The target is the transcription elongation factor GreA from the Patescibacteria group.

Target sequence: MTDDVQYMTQQKLDNLKAELDELENEKTPAIAKRIDEAKQMGDLSENAEYHAARDEMSWAKSRVIELKNLLDNAEIISEGKSSFVQIGSTVTVKINGKEKDYTIVGAQEADPVSGKISNESPLGSAFLGREKNEEIQVTLPSGVQVYKIVDIK

Starting minibinder: MSASTRERLRALLALFEQQKEELFELGGEEARELRKEVYSALESIIHILFIGADEEEGEDWADPESLIARFFRMYVRIRREIRELRRRQ

In silico complex, binder last:
């Protein structure tokens, strides 16, 4: 079980709650009904529909567990400028004379290709709590990289 | 950095991005730990592509072929671990 805090916006929280409700109150009962109907058709070992429905139930139950953990550990981030990097901040960093923007988000919202990095990731965790003009060393598979925070929005 | 190296790194980026999606479908602490490793690879590759676009800065690199091989081995290992996690569920 994870016991890490999961930072998110109110809208993300509401979306996760809606997904959990759908899984528990609509999808899981529907899958259970499909399993029961497949059982009534006989020979379970050769029944492709039964096996497909069992696989879907396994996925759904696993997702429910994850959603409950995320919601149990959720912390709503406030919207507002800060002198320190926090979840929701967009940080402009300087690397070898080049500048790049990163937005720190919760793990569920992360999209590293677009510059949205998870608070769990090497870069995201290293930037959290930092101030403008700090230099930060981050160890990546490619080696140790040095980032300088130029701006926090 | 050569165009061939860039192309191979972009291919690896796509592979790790797919693993990220797969790990969000899984639950539990093991999937979360694997996600951290995938983020580490993604962030490293994106850094390399961003910085290494300029040939003048490529000389400070570790051997690009060794890095590509390292990323591919990470991908294969994580793929195996994802299959194991699905089997246990």
């Amino acid at each position: 079980m994870t016991d890490d805090v999961q930072y998110m916006t109110q809208q993300k929280l509401d979306n996760l709650k809606a997904e959990l409700d759908e899984l528990e109150n609509e999808k899981t009962p529907a899958i259970a009904k499909r399993i029961d109907e497949a059982k009534q058709m006989g020979d379970l070992s050769e029944n492709a529909e039964y096996h497909a429905a069992r696989d879907e139930m396994s996925w759904a139950k696993s997702r429910v567990i994850e959603l409950k953990n995320l919601l149990d550990n959720a912390e709503i981030i406030s919207e507002g400028k800060s002198s320190f990097v926090q979840i929701g901040s967009t940080v402009t960093v300087k690397i070898n004379g080049k500048e790049k923007d990163y937005t720190i988000v919760g793990a569920q919202e992360a999209d590293p290709v677009s510059g949205k990095i998870s608070n769990e990731s090497p870069l995201g965790s290293a930037f959290l709590g930092r101030e403008k003009n700090e230099e930060i060393q981050v160890t990546l598979p490619s080696g140790v990289q040095v980032y300088k925070i130029v701006d926090i929005k | 950095m050569s165009a061939s190296t860039r192309e191979r790194l972009r291919a690896l980026l796509a592979l790790f991005e797919q693993q990220k999606e797969e790990l969000f479908e899984l639950g539990g602490e093991e999937a979360r730990e694997l996600r951290k490793e995938v983020y580490s690879a993604l962030e490293s590759i994106i850094h390399i592509l961003f910085i290494g676009a300029d040939e003048e800065e490529g000389e400070d690199w570790a051997d690009p072929e060794s890095l590509i091989a390292r990323f591919f081995r990470m991908y294969v290992r994580i793929r195996r671990e994802i299959r194991e996690l699905r089997r246990r569920q």

Every structure described here, and every gain, loss or tie in binding, is a computational estimate rather than a measurement.

The first mutant carried K36Y, in the binder's second helix, where the lysine only grazed the target's E120 and P122. Compared with the starting design, it was predicted to enhance affinity. The tyrosine packed against the target's S121 and P122, and a broad ring probably covers that proline better than a flexible, charged chain does. Other contacts shifted too, including the loss of a salt bridge from binder R32 to target E120. This mutant became the reference, the design to beat.

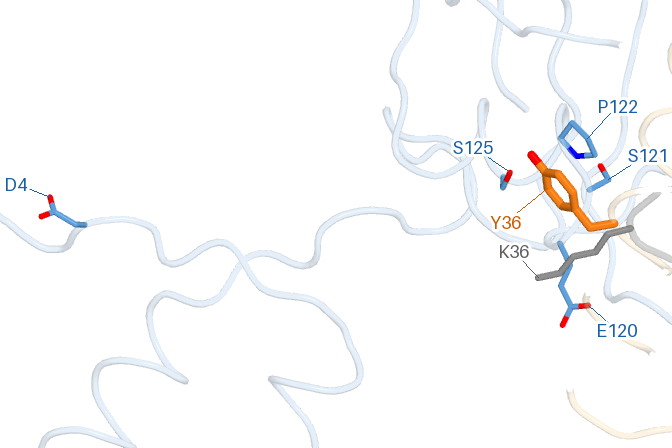
K36Y near the target's E120, S121 and P122, with the old side chain in gray, the new one in orange and target residues in blue. Each close-up shows one of several predicted models, with close polar atoms joined by dashes; only those that persist from model to model count as bonds in the text.

E43D shortened a glutamate in the same helix that hydrogen-bonded to the target's S121 and the backbone of L123, and also packed against L123. The computed verdict was detrimental. Aspartate kept all three interactions, so they do not explain the loss. It may be that reaching the same partners with one carbon fewer disturbed the surrounding fit, since binder Y36 no longer rested on target S121.

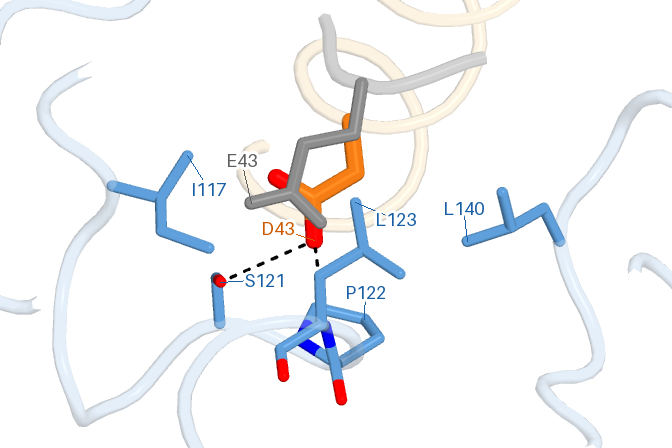
E43D beside the target's S121, P122 and L123.

Y36H replaced the binder's new tyrosine, which lay against the target's S121 and P122. Predicted binding worsened. Histidine kept the contact with P122 but not with S121, suggesting that a smaller, more polar ring covers too little of this patch. Y36 stayed.

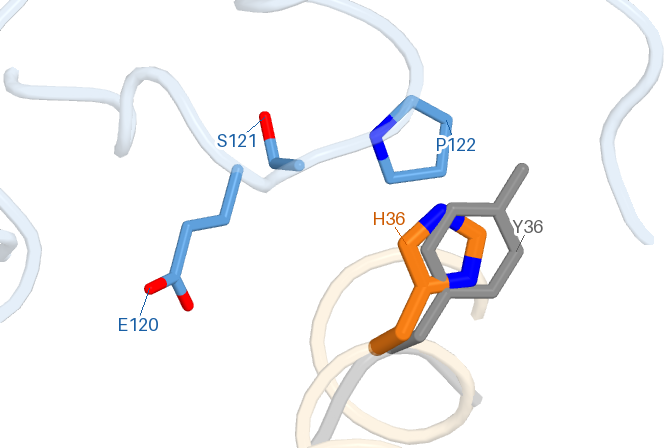
Y36H by the target's E120, S121 and P122, with the old binder laid onto the new pose.

In the binder's first helix, E17S replaced a glutamate that sat close to the target's D111, another negative charge. With this substitution, the association was expected to strengthen. The serine did no more than brush the target's V113, so the gain probably came from removing a repulsion. The mutant became the reference.

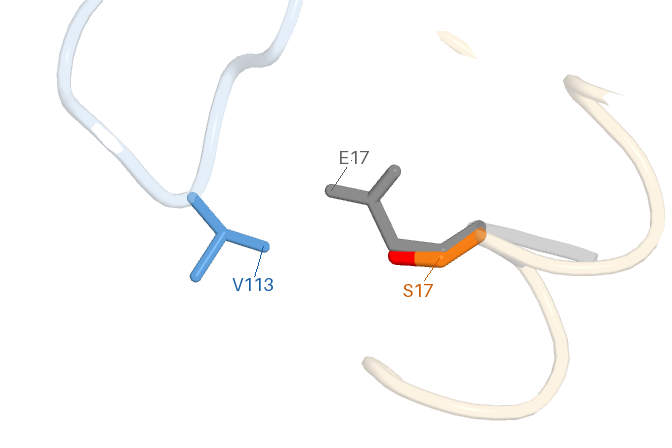
E17S near the target's V113, with the old binder laid onto the new pose.

F24L and S40G came together. In the binder's first helix, F24 had packed against the target's Q108, while in the second, S40 had lain against P122 and P141. The pair was predicted to raise affinity. Leucine settled on the target's A107, and glycine made only glancing contact with P122, L140 and P141. Smaller residues may have let the helices seat more comfortably, but some neighboring packing was lost, and neither substitution can be credited alone. Both were carried into the new reference.

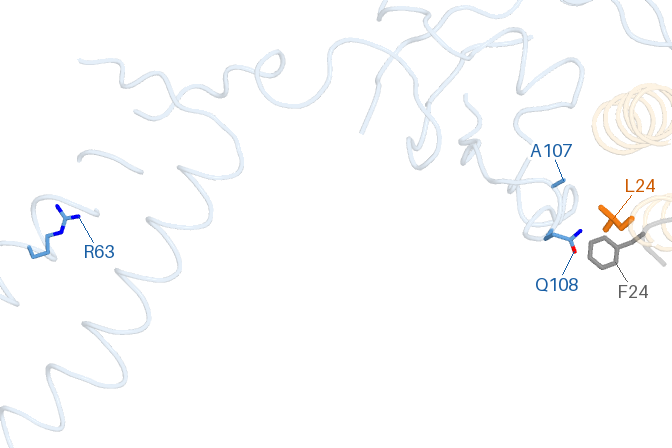
F24L beside the target's A107 and Q108.

I51H changed the end of the binder's second helix, where isoleucine packed against the target's I95 and K100 and made a backbone hydrogen bond to K98. The modelled effect was harmful. Histidine touched I95 and K98 but gave up the K100 packing and the backbone bond, and a new salt bridge from binder D54 to target K98 did not make up for it. A branched, greasy side chain probably fits better among I95 and the long carbon stems of the lysines.

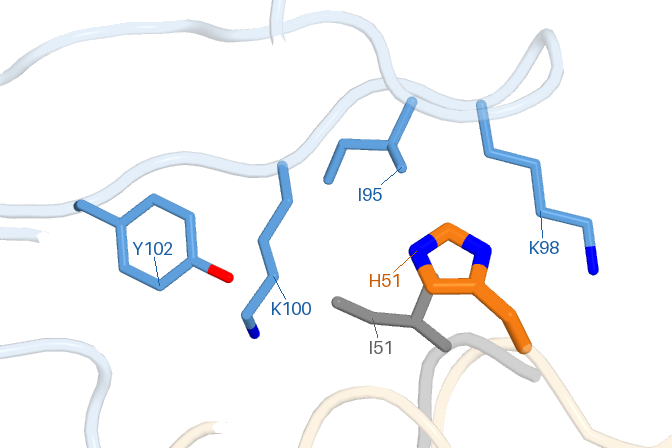
I51H among the target's I95, K98, K100 and Y102.

Y39M removed a tyrosine in the binder's second helix that hydrogen-bonded to the backbone of the target's A107 and packed against A110, S118 and S121. Predicted binding held about level. Methionine cannot make the hydroxyl's bond, but it packed against the target's P112 and S121, and that nonpolar contact may have compensated. The reference kept Y39.

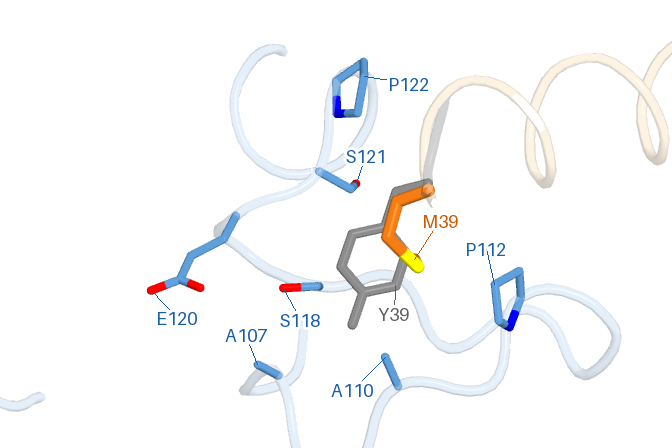
Y39M surrounded by the target's A107, A110, P112, S118 and S121.

The next mutant paired I51H with D60G. Binder I51 had its contacts with the target's I95, K98 and K100, whereas D60, in a binder loop, had no lasting partner on the target. With both applied, binding was expected to weaken. Histidine packed only against K100, and the glycine just skimmed the target's S142. Since I51H had already done harm alone, it was the likelier cause.

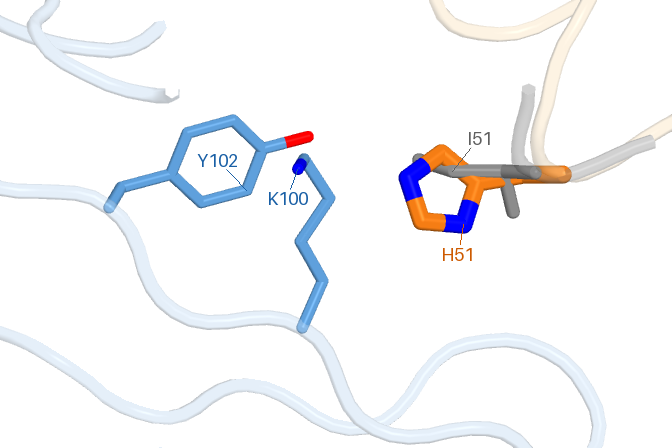
I51H near the target's K100 and Y102, with the old binder laid onto the new pose.

A53G trimmed a binder loop residue that lightly touched the target's N96 and K98. Affinity was predicted to stay much the same, and the substitution was not kept. Glycine made no stable contact, so the methyl group had apparently contributed little. The hydrogen bond from binder H47 to target N96 also disappeared, at no evident cost.

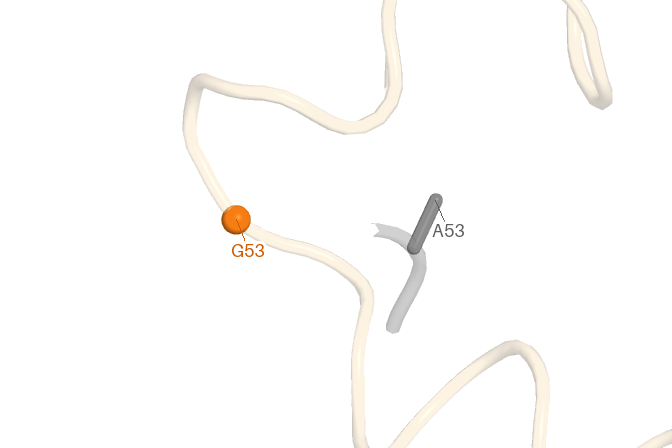
A53G, with the old binder laid onto the new pose and no target residue close enough to draw.

In the binder's third helix, R70Q replaced an arginine that hydrogen-bonded to the backbone of the target's P141. The calculation found the change inconsequential. Glutamine made the same bond, which suggests that a hydrogen-bond donor is enough here, with or without a positive charge. The reference was unchanged.

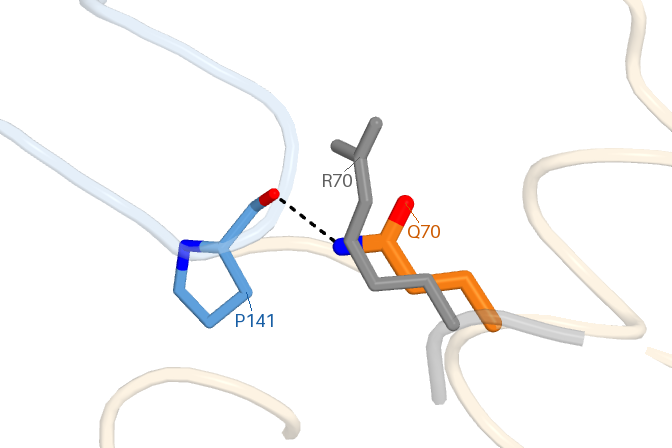
R70Q next to the target's P141.

H47Y was then combined with I51H, one turn along the binder's second helix. H47 had packed against the target's I95 and Q145 and hydrogen-bonded to N96, while I51 had engaged I95, K98 and K100. Predicted binding fell sharply. Tyrosine kept I95 and N96 but lost Q145, and the histidine at 51 was left with only a faint touch on K98. The drop was steeper than with I51H alone, perhaps because the two new rings could not both fit against these target strands.

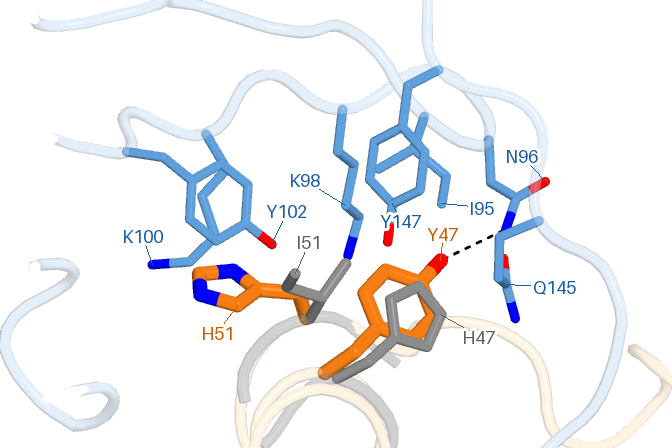
H47Y and I51H facing the target's I95, N96, K98, K100 and Q145.

F50E and E65D altered residues in the binder's second and third helices, neither of which had a persistent target contact in the reference. Binding was expected to remain about as it was. E50 formed a salt bridge with the target's K100, while D65 stayed out of contact. Exposed charge pairs often gain little over their interactions with water, which may be why this one brought no net benefit. Neither substitution was kept.

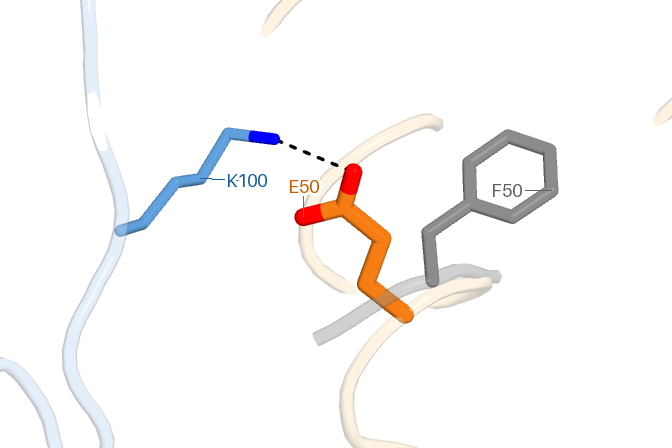
F50E beside the target's K100.

E43K reversed the charge of the binder glutamate that bonded to the target's S121 and L123 backbone and packed on L123. It was predicted to reduce affinity drastically. No reliable bound arrangement emerged, so there were no new contacts to inspect. Lysine cannot accept hydrogen bonds as a carboxylate does, and together with E43D this suggests that the site needs both glutamate's chemistry and its reach.

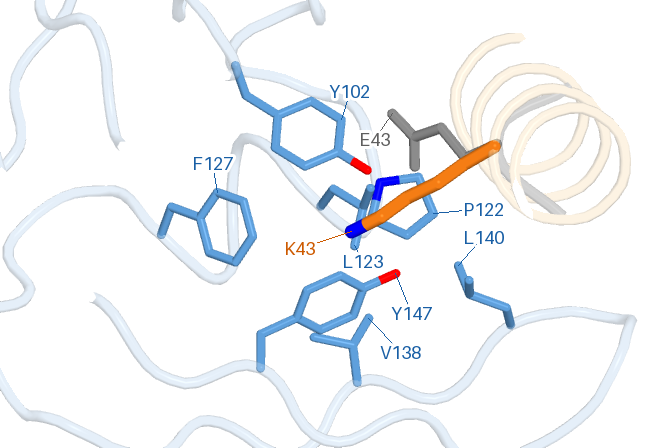
E43K near the target's P122, L123 and L140, with the mutant laid onto the earlier design's pose.

Another mutant joined H47Y to F50E, replacing the binder histidine that contacted the target's I95, N96 and Q145, and a phenylalanine with no regular partner. The computed verdict was neutral, leaving the reference in place. Tyrosine kept all three partners and added a hydrogen bond to Q145, and E50 again paired with the target's K100. Position 47 thus appeared to tolerate a larger ring, at least in this combination, where I51 was still present.

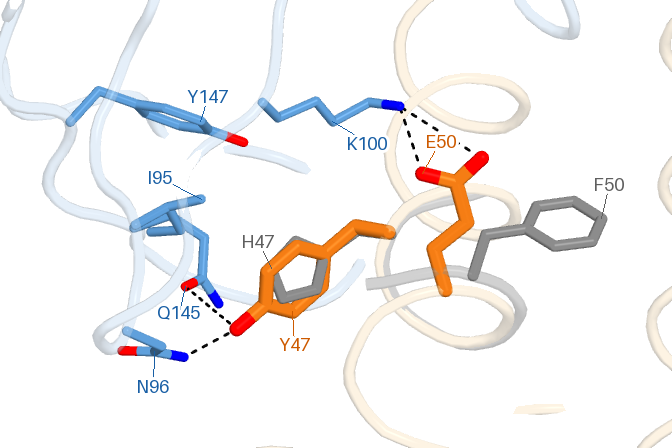
H47Y and F50E by the target's I95, N96, K100 and Q145.

D60G returned alongside R70K, changing the binder's uninvolved loop aspartate and the arginine bonded to the backbone of target P141. Modelled binding was essentially unchanged, and neither was adopted. Glycine stayed clear of the target, while lysine preserved the bond and also packed against P141. As with glutamine, a different donor seemed to serve equally well.

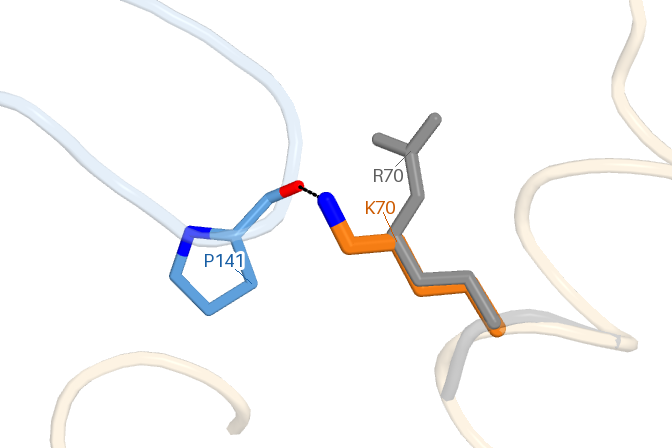
R70K next to the target's P141.

R35F and F71L were applied together. R35, in the binder's second helix, had formed a salt bridge with the target's E120, and F71, in the third, had only slight contact with P141 and S142. Binding was expected to weaken severely. The complex could not be modelled with confidence. Phenylalanine cannot supply the charge pair, and leucine might have loosened the packing between the binder's helices, but the two effects were not separated.

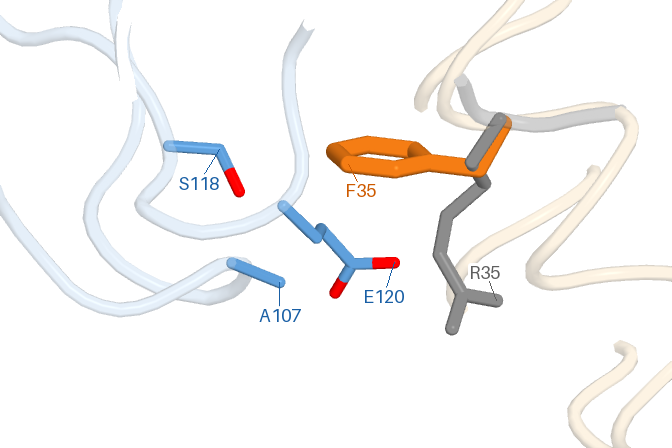
R35F near the target's A107, S118 and E120, with the mutant laid onto the earlier design's pose.

The best design overall carried E17S, F24L, K36Y and S40G. It was predicted to bind far better than the starting design, with a confidently modelled interface.

Final sequence: MSASTRERLRALLALFSQQKEELLELGGEEARELRYEVYGALESIIHILFIGADEEEGEDWADPESLIARFFRMYVRIRREIRELRRRQ

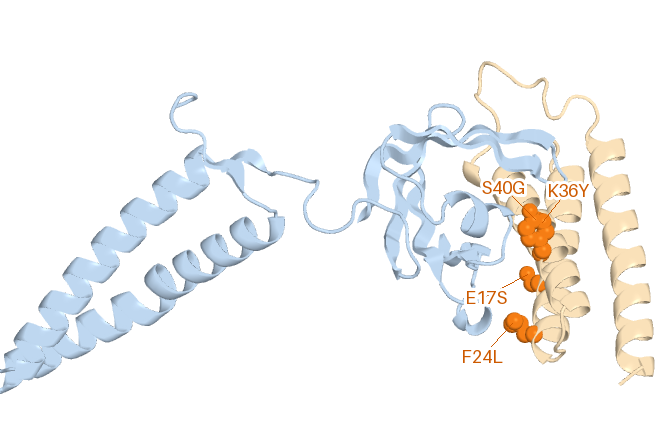
The final complex, with the target in pale blue, the binder in pale orange and side chains that differ from the start as orange spheres.

Against this target, the predictions favor an interface carried by the binder's second helix. They call for glutamate at binder position 43 to engage the target's S121 and L123, a large aromatic such as tyrosine at 36 to cover S121 and P122, and isoleucine at 51 against I95 and K100. In the first helix they favor a small, neutral residue at 17, near the target's D111. Leucine at 24 and glycine at 40 are supported as a pair. The binder's L42 and I46 on target P112, and S44 bonded to target S142, also contributed contacts but were never varied.

The models allow more freedom elsewhere on the binder: tyrosine or methionine at 39, a hydrogen-bond donor at 70, and apparently histidine or tyrosine at 47 while I51 is kept. They disfavor shortening E43 or reversing its charge, histidine at 36 or 51, and an acid at 17. R35, paired with the target's E120, and F71 are safest left alone, since replacing them together brought a large predicted loss.